Antibody Fv design against a Treponema pedis RelE/StbE toxin

The target is a RelE/StbE family addiction module toxin from Treponema pedis. The site covers its N-terminal strand, the helices that follow and part of another strand, with lysines and arginines bordering a hydrophobic patch.

Target sequence: MTVVLTNAAKKNLKALDKTAAKEIIKYLREIERLENPKIKGKSLKGNLSGLWRYRVMNYRILCRILEDKMIIYVIKIGHRKDVYSRIPVQV

Starting heavy and light variable domains: VH: EVKLVESGPELKKPGETVKISCKASGFTFTDYYMNWVKQAPGKGLKWMGWINANTGIPTYADDFKGRFAFSLETSASTAYLQINNLKNEDTATYFCARMDYYGDDSTYWGQGTTLTVSS VL: DIVMTQAPATLSVTPGDRVSLSCRASQSDDVSVYWYQQKSHESPRLLLKYDNTLDSGIPSRFSGSGSGSDFTLTINSVEPEDVGMYYCQNDNPLSITFGGGTKLEIK

Folding the sequences together gives this model.
Amino acid sequence: MTVVLTNAAKKNLKALDKTAAKEIIKYLREIERLENPKIKGKSLKGNLSGLWRYRVMNYRILCRILEDKMIIYVIKIGHRKDVYSRIPVQV
Amino acid sequence: EVKLVESGPELKKPGETVKISCKASGFTFTDYYMNWVKQAPGKGLKWMGWINANTGIPTYADDFKGRFAFSLETSASTAYLQINNLKNEDTATYFCARMDYYGDDSTYWGQGTTLTVSS
Amino acid sequence: DIVMTQAPATLSVTPGDRVSLSCRASQSDDVSVYWYQQKSHESPRLLLKYDNTLDSGIPSRFSGSGSGSDFTLTINSVEPEDVGMYYCQNDNPLSITFGGGTKLEIK
């Protein structure tokens, strides 16, 4: 699978502490190597249905897994306290 | 020091095949995406696609789905662009580039490989 | 795909002038731009990323602004060495595209 970040997600990552950003990038590279990206993380429910979530320390990575395109589309990265609000989702 | 060194100029005829190399140094090759960019004489830059050196998976821009193939030799830190069934319109300079993928990096370019396709 | 439209096509200036180069994207959602300089017979050089962040080693006379679909590269005081082509690049992860370029030349 290929991990692809939206420009918004790249801006989220740029705004984080550099140590945290490095750990998140390392985690995303590990996810790219997985045969099944869903062995880690969880599906989200309710109004966030259709999104997948990964955890790195106190941070969360929100994405869509596009299995037909072999793409993991990262749409938001943020602290667990903030990440679930104002998600740029077109559902 | 990040460096991308491309193979030398190519003179080809229509119908032939060319393989351009891009040798990387100064970074962990398998951590990055390698991009290919075409610039026809007197024209602007056109993104051809990328190959993920972490996974070996290429992605092609729509105009480059077909005769164009990206590949890697990870043991040699080298990316390749192969163009089959060359056409006159393939005459261009071809750049390899390591572009910022995660928002934490710069963009590094090869020196460009000039390809001339003529009868 | 996102079309990047640059204006003007050519900009003729005097050293010391303040100049602005326009880049407009065909959509306003999830667009960010990178700016490149390409001198004659050279490879492109990154100037700005994420609309307004200078790359390392780029002179402070270069600056970027804009958001949504409209982006601007500003050269506060043009130097003779700034002659060349300037390209904006959309960094949409599904389709990377370049603008057609602006040629900067000295009168």

Numbering is sequential along each chain. Binder residues are marked heavy or light, and all others belong to the target. Nothing here is measured: every structure and outcome is a computed prediction. Each candidate is built on, and compared with, the best design so far, called the working design.

1. The mutant is heavy Y33->W; predicted target binding is roughly preserved. The CDR-H1 tyrosine rests on T2 and hydrogen-bonds to E32 and the V3 backbone. Tryptophan gives up those bonds but lies along T2, V3 and V4, so broader packing may offset the lost polar contacts. The starting sequence remains the working design.

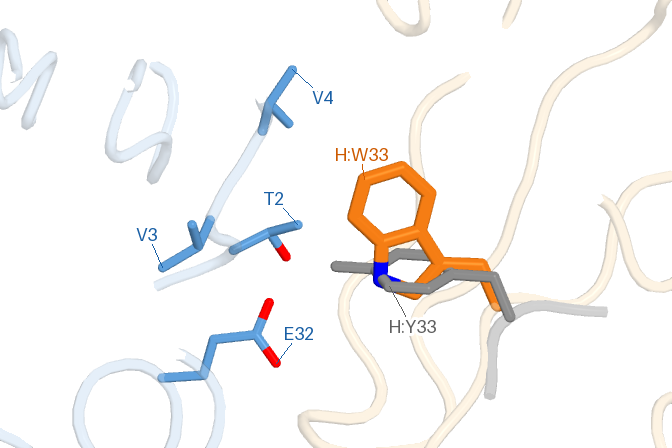
Heavy Y33->W is shown with target T2, V3, V4 and E32, with the old side chain gray, the new one orange and the target residues blue. Each close-up shows one of several predicted models, with close polar atoms joined by dashes; the text counts only contacts that most of the models share.

2. Grafting heavy N54->S and heavy Y102->L onto the working design greatly loosens its predicted grip. Heavy N54 in CDR-H2 hydrogen-bonds to E32, R33 and the R29 backbone, while heavy Y102 in CDR-H3 sits against L5, L13 and I25. The variant cannot be placed reliably on the target, so its contacts are unknown. The smaller side chains may fall short of either patch, and both are dropped.

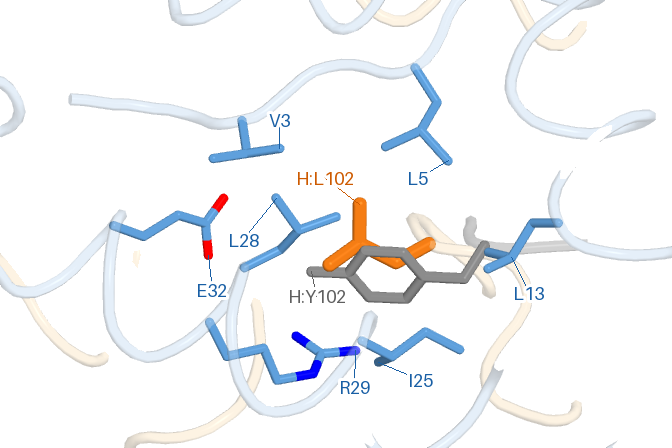
Heavy Y102->L is shown with target residues including L5, L13, I25 and L28.

3. The variant with heavy G103->L and light P93->V is predicted to bind better. In CDR-H3, a glycine with no lasting contact becomes a leucine that reaches L13, K14, A21 and I25. The CDR-L3 valine keeps proline's contact with V4 but loses L5, and heavy D100 and heavy D105 gain salt bridges to K10 and K14, respectively. Added hydrophobic burial is a plausible cause, although neither replacement is tested alone. Both are carried forward.

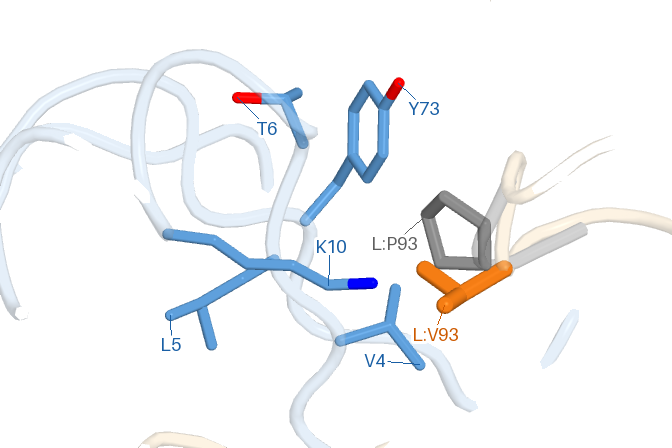
Light P93->V is shown with target V4, L5, T6, K10 and Y73.

4. With heavy W50->L and heavy Y102->V, the candidate ranks below the working design in predicted binding. Leucine loses the CDR-H2 tryptophan's contact with V4. Valine still meets L5, L13 and I25 but misses L28, and neighboring heavy L103 comes away from L13 and K14. Large aromatic side chains seem to fill these spaces better, and both stay.

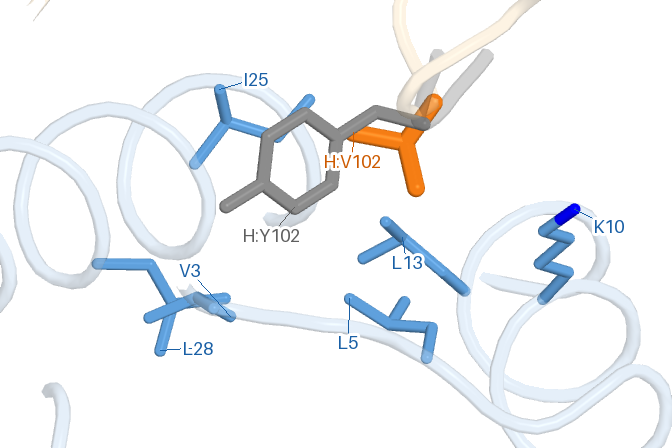
Heavy Y102->V appears with target residues including L5, L13, I25 and L28.

5. The mutant carries heavy D105->V and light D30->N; predicted binding is diminished. Valine cannot keep the CDR-H3 salt bridge to K14. Light D30 in CDR-L1 lies against T6 and N7 and hydrogen-bonds to the backbone of N7 and A8, whereas asparagine makes no stable contact. A carboxylate suits the exposed backbone amides at the start of a helix, which may explain that difference. Neither replacement is kept.

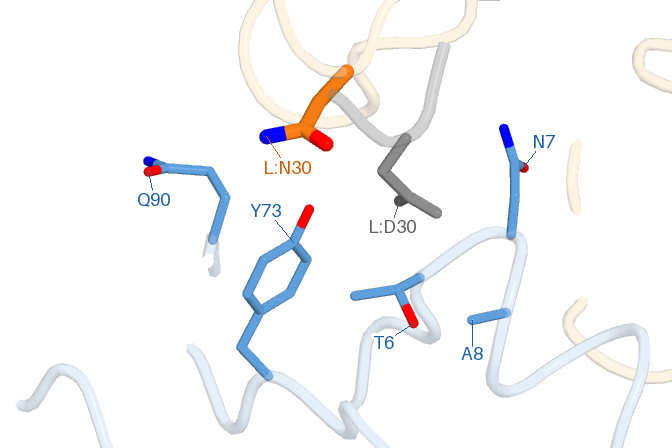
Light D30->N is shown with target residues including T6, N7 and A8.

6. Grafting light D29->G and light D91->S onto the working design leaves its modelled grip about unchanged. Glycine removes only a glancing contact with Q90. In CDR-L3, serine exchanges a salt bridge to K10 for a hydrogen bond to N7, and light Y50 settles against K10. The gains and losses appear to balance, and the pair is not adopted.

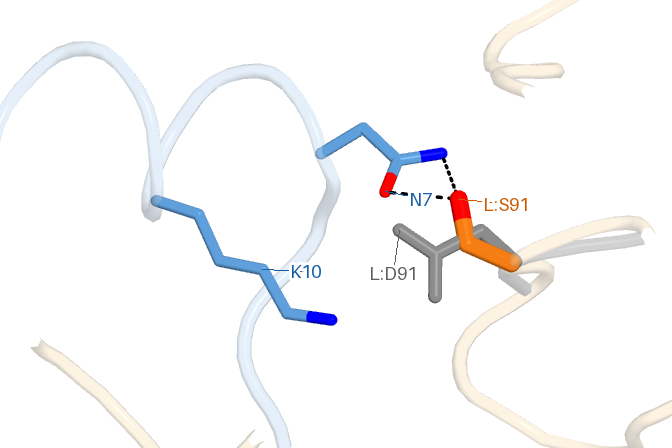
Light D91->S is shown with target N7 and K10.

7. The heavy Y33->F variant is expected to bind about equally well. Its ring still rests on T2, but without the hydroxyl it loses the hydrogen bonds to E32 and the V3 backbone. Together with the tryptophan result, this suggests that those bonds add little as long as an aromatic ring is present. Tyrosine stays.

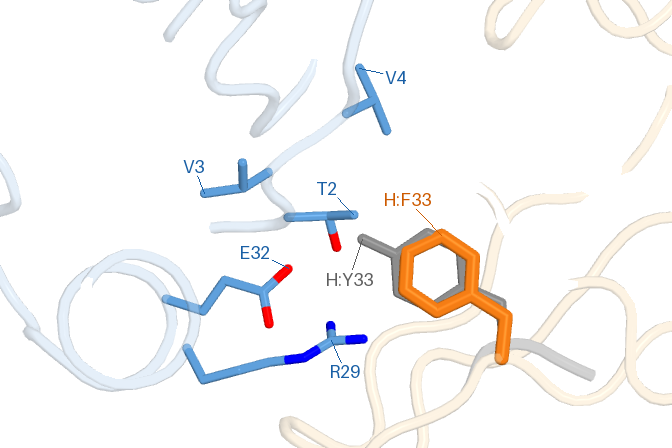
Heavy Y33->F appears with target T2, V3, V4, R29 and E32.

8. With light D91->N, the candidate ranks far above the working design in predicted binding. A hydrogen bond to N7 replaces the salt bridge to K10, and light Y50 gains contact with K10. A neutral amide may be easier to bury here than a carboxylate. However, serine makes the same exchange in candidate 6, alongside another replacement, with no net gain, so contacts alone do not explain the size of the effect. Light N91 is carried forward.

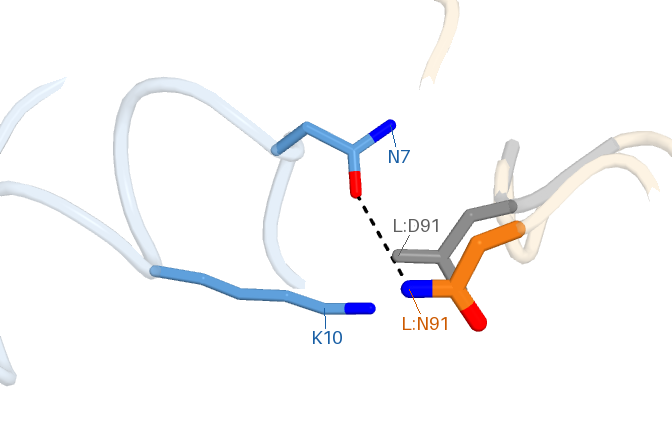
Light D91->N is shown with target N7 and K10.

9. The mutant is heavy N54->E; predicted binding is sharply diminished. Asparagine hydrogen-bonds to the R29 backbone and to both acidic E32 and basic R33. Glutamate forms a salt bridge with R33 but brings its negative charge close to E32, and heavy T55 loses contact with E32. Repulsion and lost hydrogen bonds probably outweigh the new ion pair, so asparagine stays.

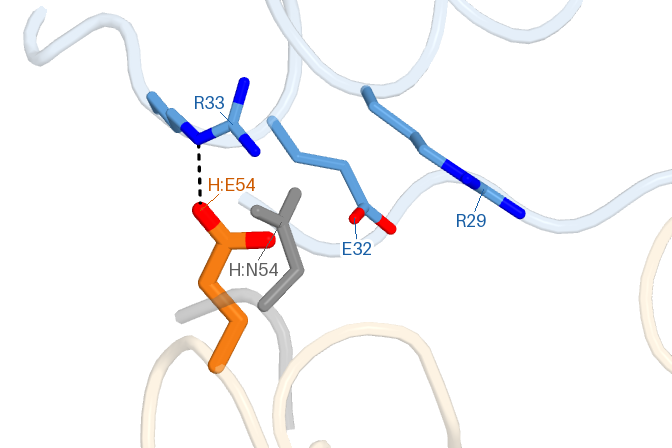
Heavy N54->E is shown with target R29, E32 and R33.

10. Grafting heavy Y102->H and light N91->Y onto the working design greatly weakens its predicted hold. Histidine keeps L5 and I25 and hydrogen-bonds to R29, but gives up L13 and L28. Light Y91 only grazes N7 and K10, without the asparagine's hydrogen bond. Poorer cover of the hydrophobic patch and an ill-fitting ring near N7 could each contribute. Both replacements are discarded.

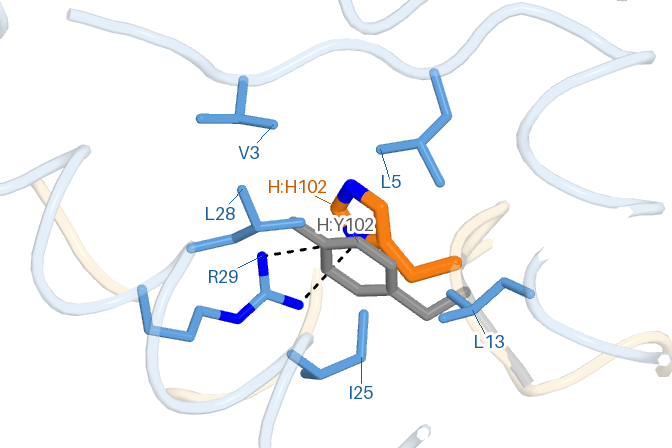
Heavy Y102->H appears with target residues including L5, L13, I25, L28 and R29.

11. The variant with heavy I57->V and light S32->D is predicted to bind far worse. Heavy I57 brushes M1 and T2, and valine brushes only T2. The CDR-L1 aspartate keeps serine's contact with N7 and adds a salt bridge to K11. These contacts do not account for so large a drop, though stripping water from the new charge could be costly. Neither replacement is kept.

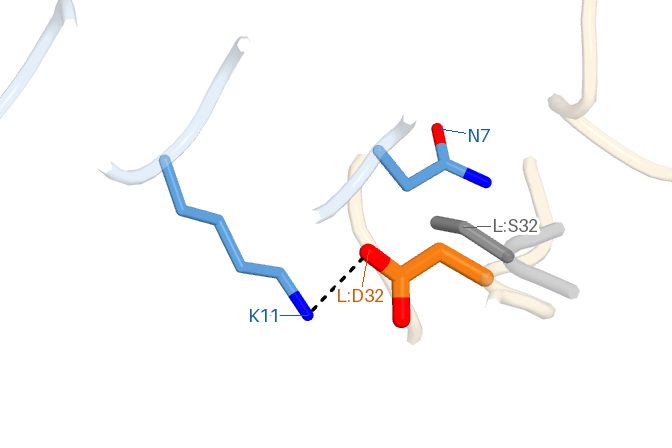
Light S32->D is shown with target N7 and K11.

12. With light D29->W and light S32->F, the candidate ranks far below the working design in computed binding. Tryptophan extends the contact with Q90 to V91, and phenylalanine touches N7 as serine does. However, light D30 no longer packs against N7, and light N91 loses its hydrogen bond to it. The added CDR-L1 bulk may disturb the fit around N7, and the pair is dropped.

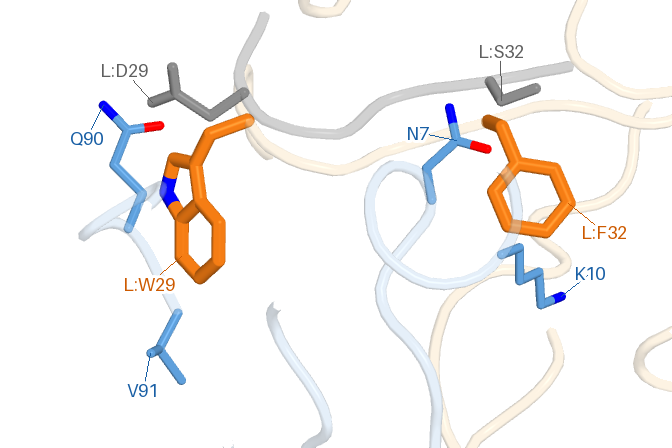
Light D29->W and light S32->F are shown with target N7, K10, Q90 and V91.

13. The mutant is light L94->V; predicted binding is reduced. The CDR-L3 leucine reaches I71 and Y73, while the shorter valine meets V4 instead. Heavy W50 also loses V4, heavy D100 stops packing against K10, and light N91 loses its bond to N7. Leucine's reach seems to help seat the surrounding loops, and it stays.

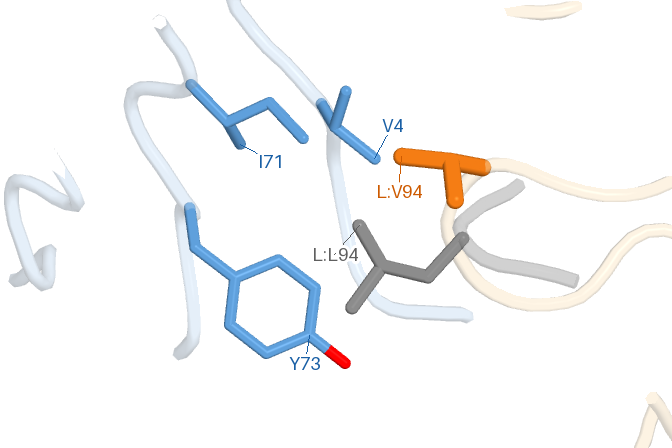
Light L94->V appears with target V4, I71 and Y73.

14. Grafting heavy T55->I and heavy L103->N onto the working design leaves its predicted grip much the same. In CDR-H2, isoleucine extends threonine's contact with E32 to R33. Asparagine keeps leucine's contact with L13 but loses K14 and I25. A gain at one position may cancel a loss at the other, or both effects may be small. Neither replacement is adopted.

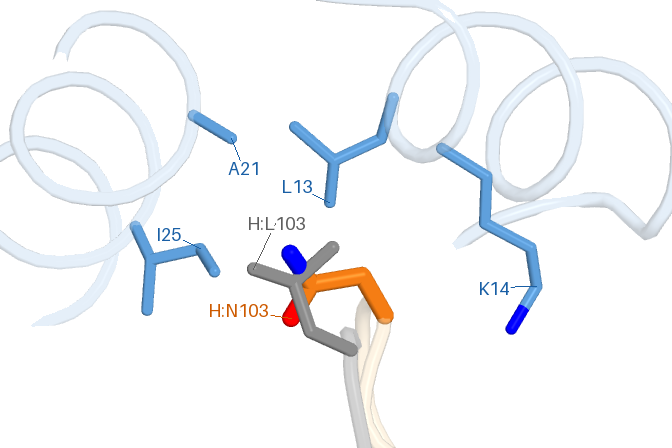
Heavy L103->N is shown with target L13, K14, A21 and I25.

15. The variant with heavy T55->V and heavy D100->E is expected to bind better. Valine swaps threonine's hydroxyl for a methyl group and touches R33 as well as E32, while glutamate keeps aspartate's packing and salt bridge with K10. Heavy T30 and heavy N54 gain contacts with R29, although heavy Y33 loses its bond to E32. Closer packing along this helix may be responsible, but the replacements are not separated here. Both are carried forward.

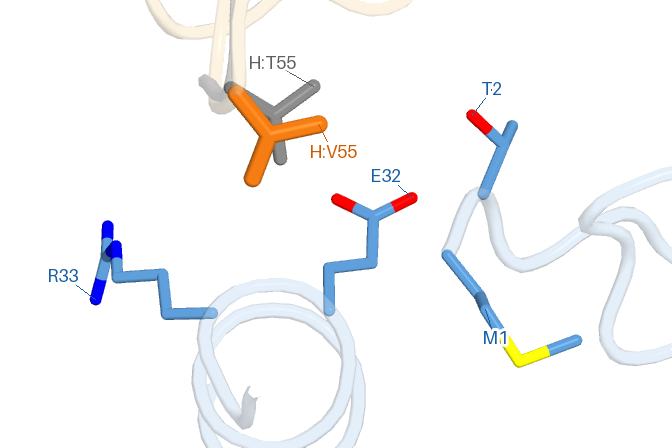
Heavy T55->V is shown with target M1, T2, E32 and R33.

16. With heavy E100->D and light V93->P, the candidate ranks alongside the working design in predicted binding. Both restore starting residues: aspartate holds K10 as glutamate does, and proline keeps V4 while losing Y73. Unless their effects cancel, this points to heavy L103 and heavy V55 as the likelier sources of the gains in candidates 3 and 15. The working design is unchanged.

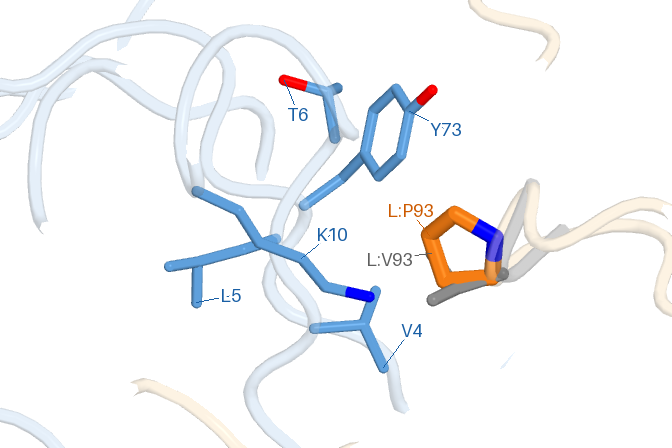
Light V93->P appears with target V4, L5, T6, K10 and Y73.

The best design overall is candidate 15, which carries heavy T55->V, heavy D100->E, heavy G103->L, light D91->N and light P93->V. It is predicted to bind far better than the start, and its interface is modelled with confidence.

Final sequence: VH: EVKLVESGPELKKPGETVKISCKASGFTFTDYYMNWVKQAPGKGLKWMGWINANVGIPTYADDFKGRFAFSLETSASTAYLQINNLKNEDTATYFCARMEYYLDDSTYWGQGTTLTVSS VL: DIVMTQAPATLSVTPGDRVSLSCRASQSDDVSVYWYQQKSHESPRLLLKYDNTLDSGIPSRFSGSGSGSDFTLTINSVEPEDVGMYYCQNNNVLSITFGGGTKLEIK

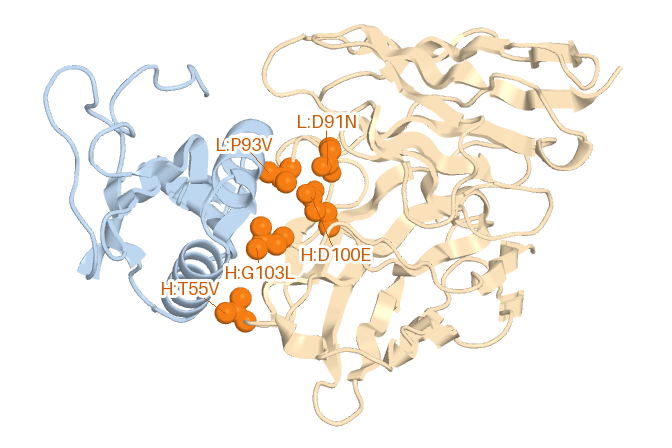
The whole final complex is shown with the target pale blue, the binder pale orange and the side chains that differ from the start as orange spheres.

Against this target, the predictions favor hydrophobic cover of L5, L13, I25 and L28, supplied by heavy Y102 with heavy L103 beside it. Along R29, E32 and R33, they favor the neutral hydrogen bonding of heavy N54 next to the small, nonpolar heavy V55. The strands suit an aromatic ring at heavy position 33, heavy W50 against V4, and light L94 reaching Y73. Either acidic side chain at heavy position 100 appears to serve K10.

Around N7, the predictions favor light D30 at the start of the helix, the small light S32, and light N91. That asparagine gives the clearest gain from a single replacement, although its bond to N7 is not among the final model's contacts.

The predictions argue most directly against glutamate at heavy position 54 and against shortening light L94 to valine. Evidence from paired replacements also weighs against shrinking heavy Y102, neutralizing light D30, and adding charge or bulk at light S32. Although the site is rich in basic residues, an extra salt bridge is no assurance of stronger predicted binding.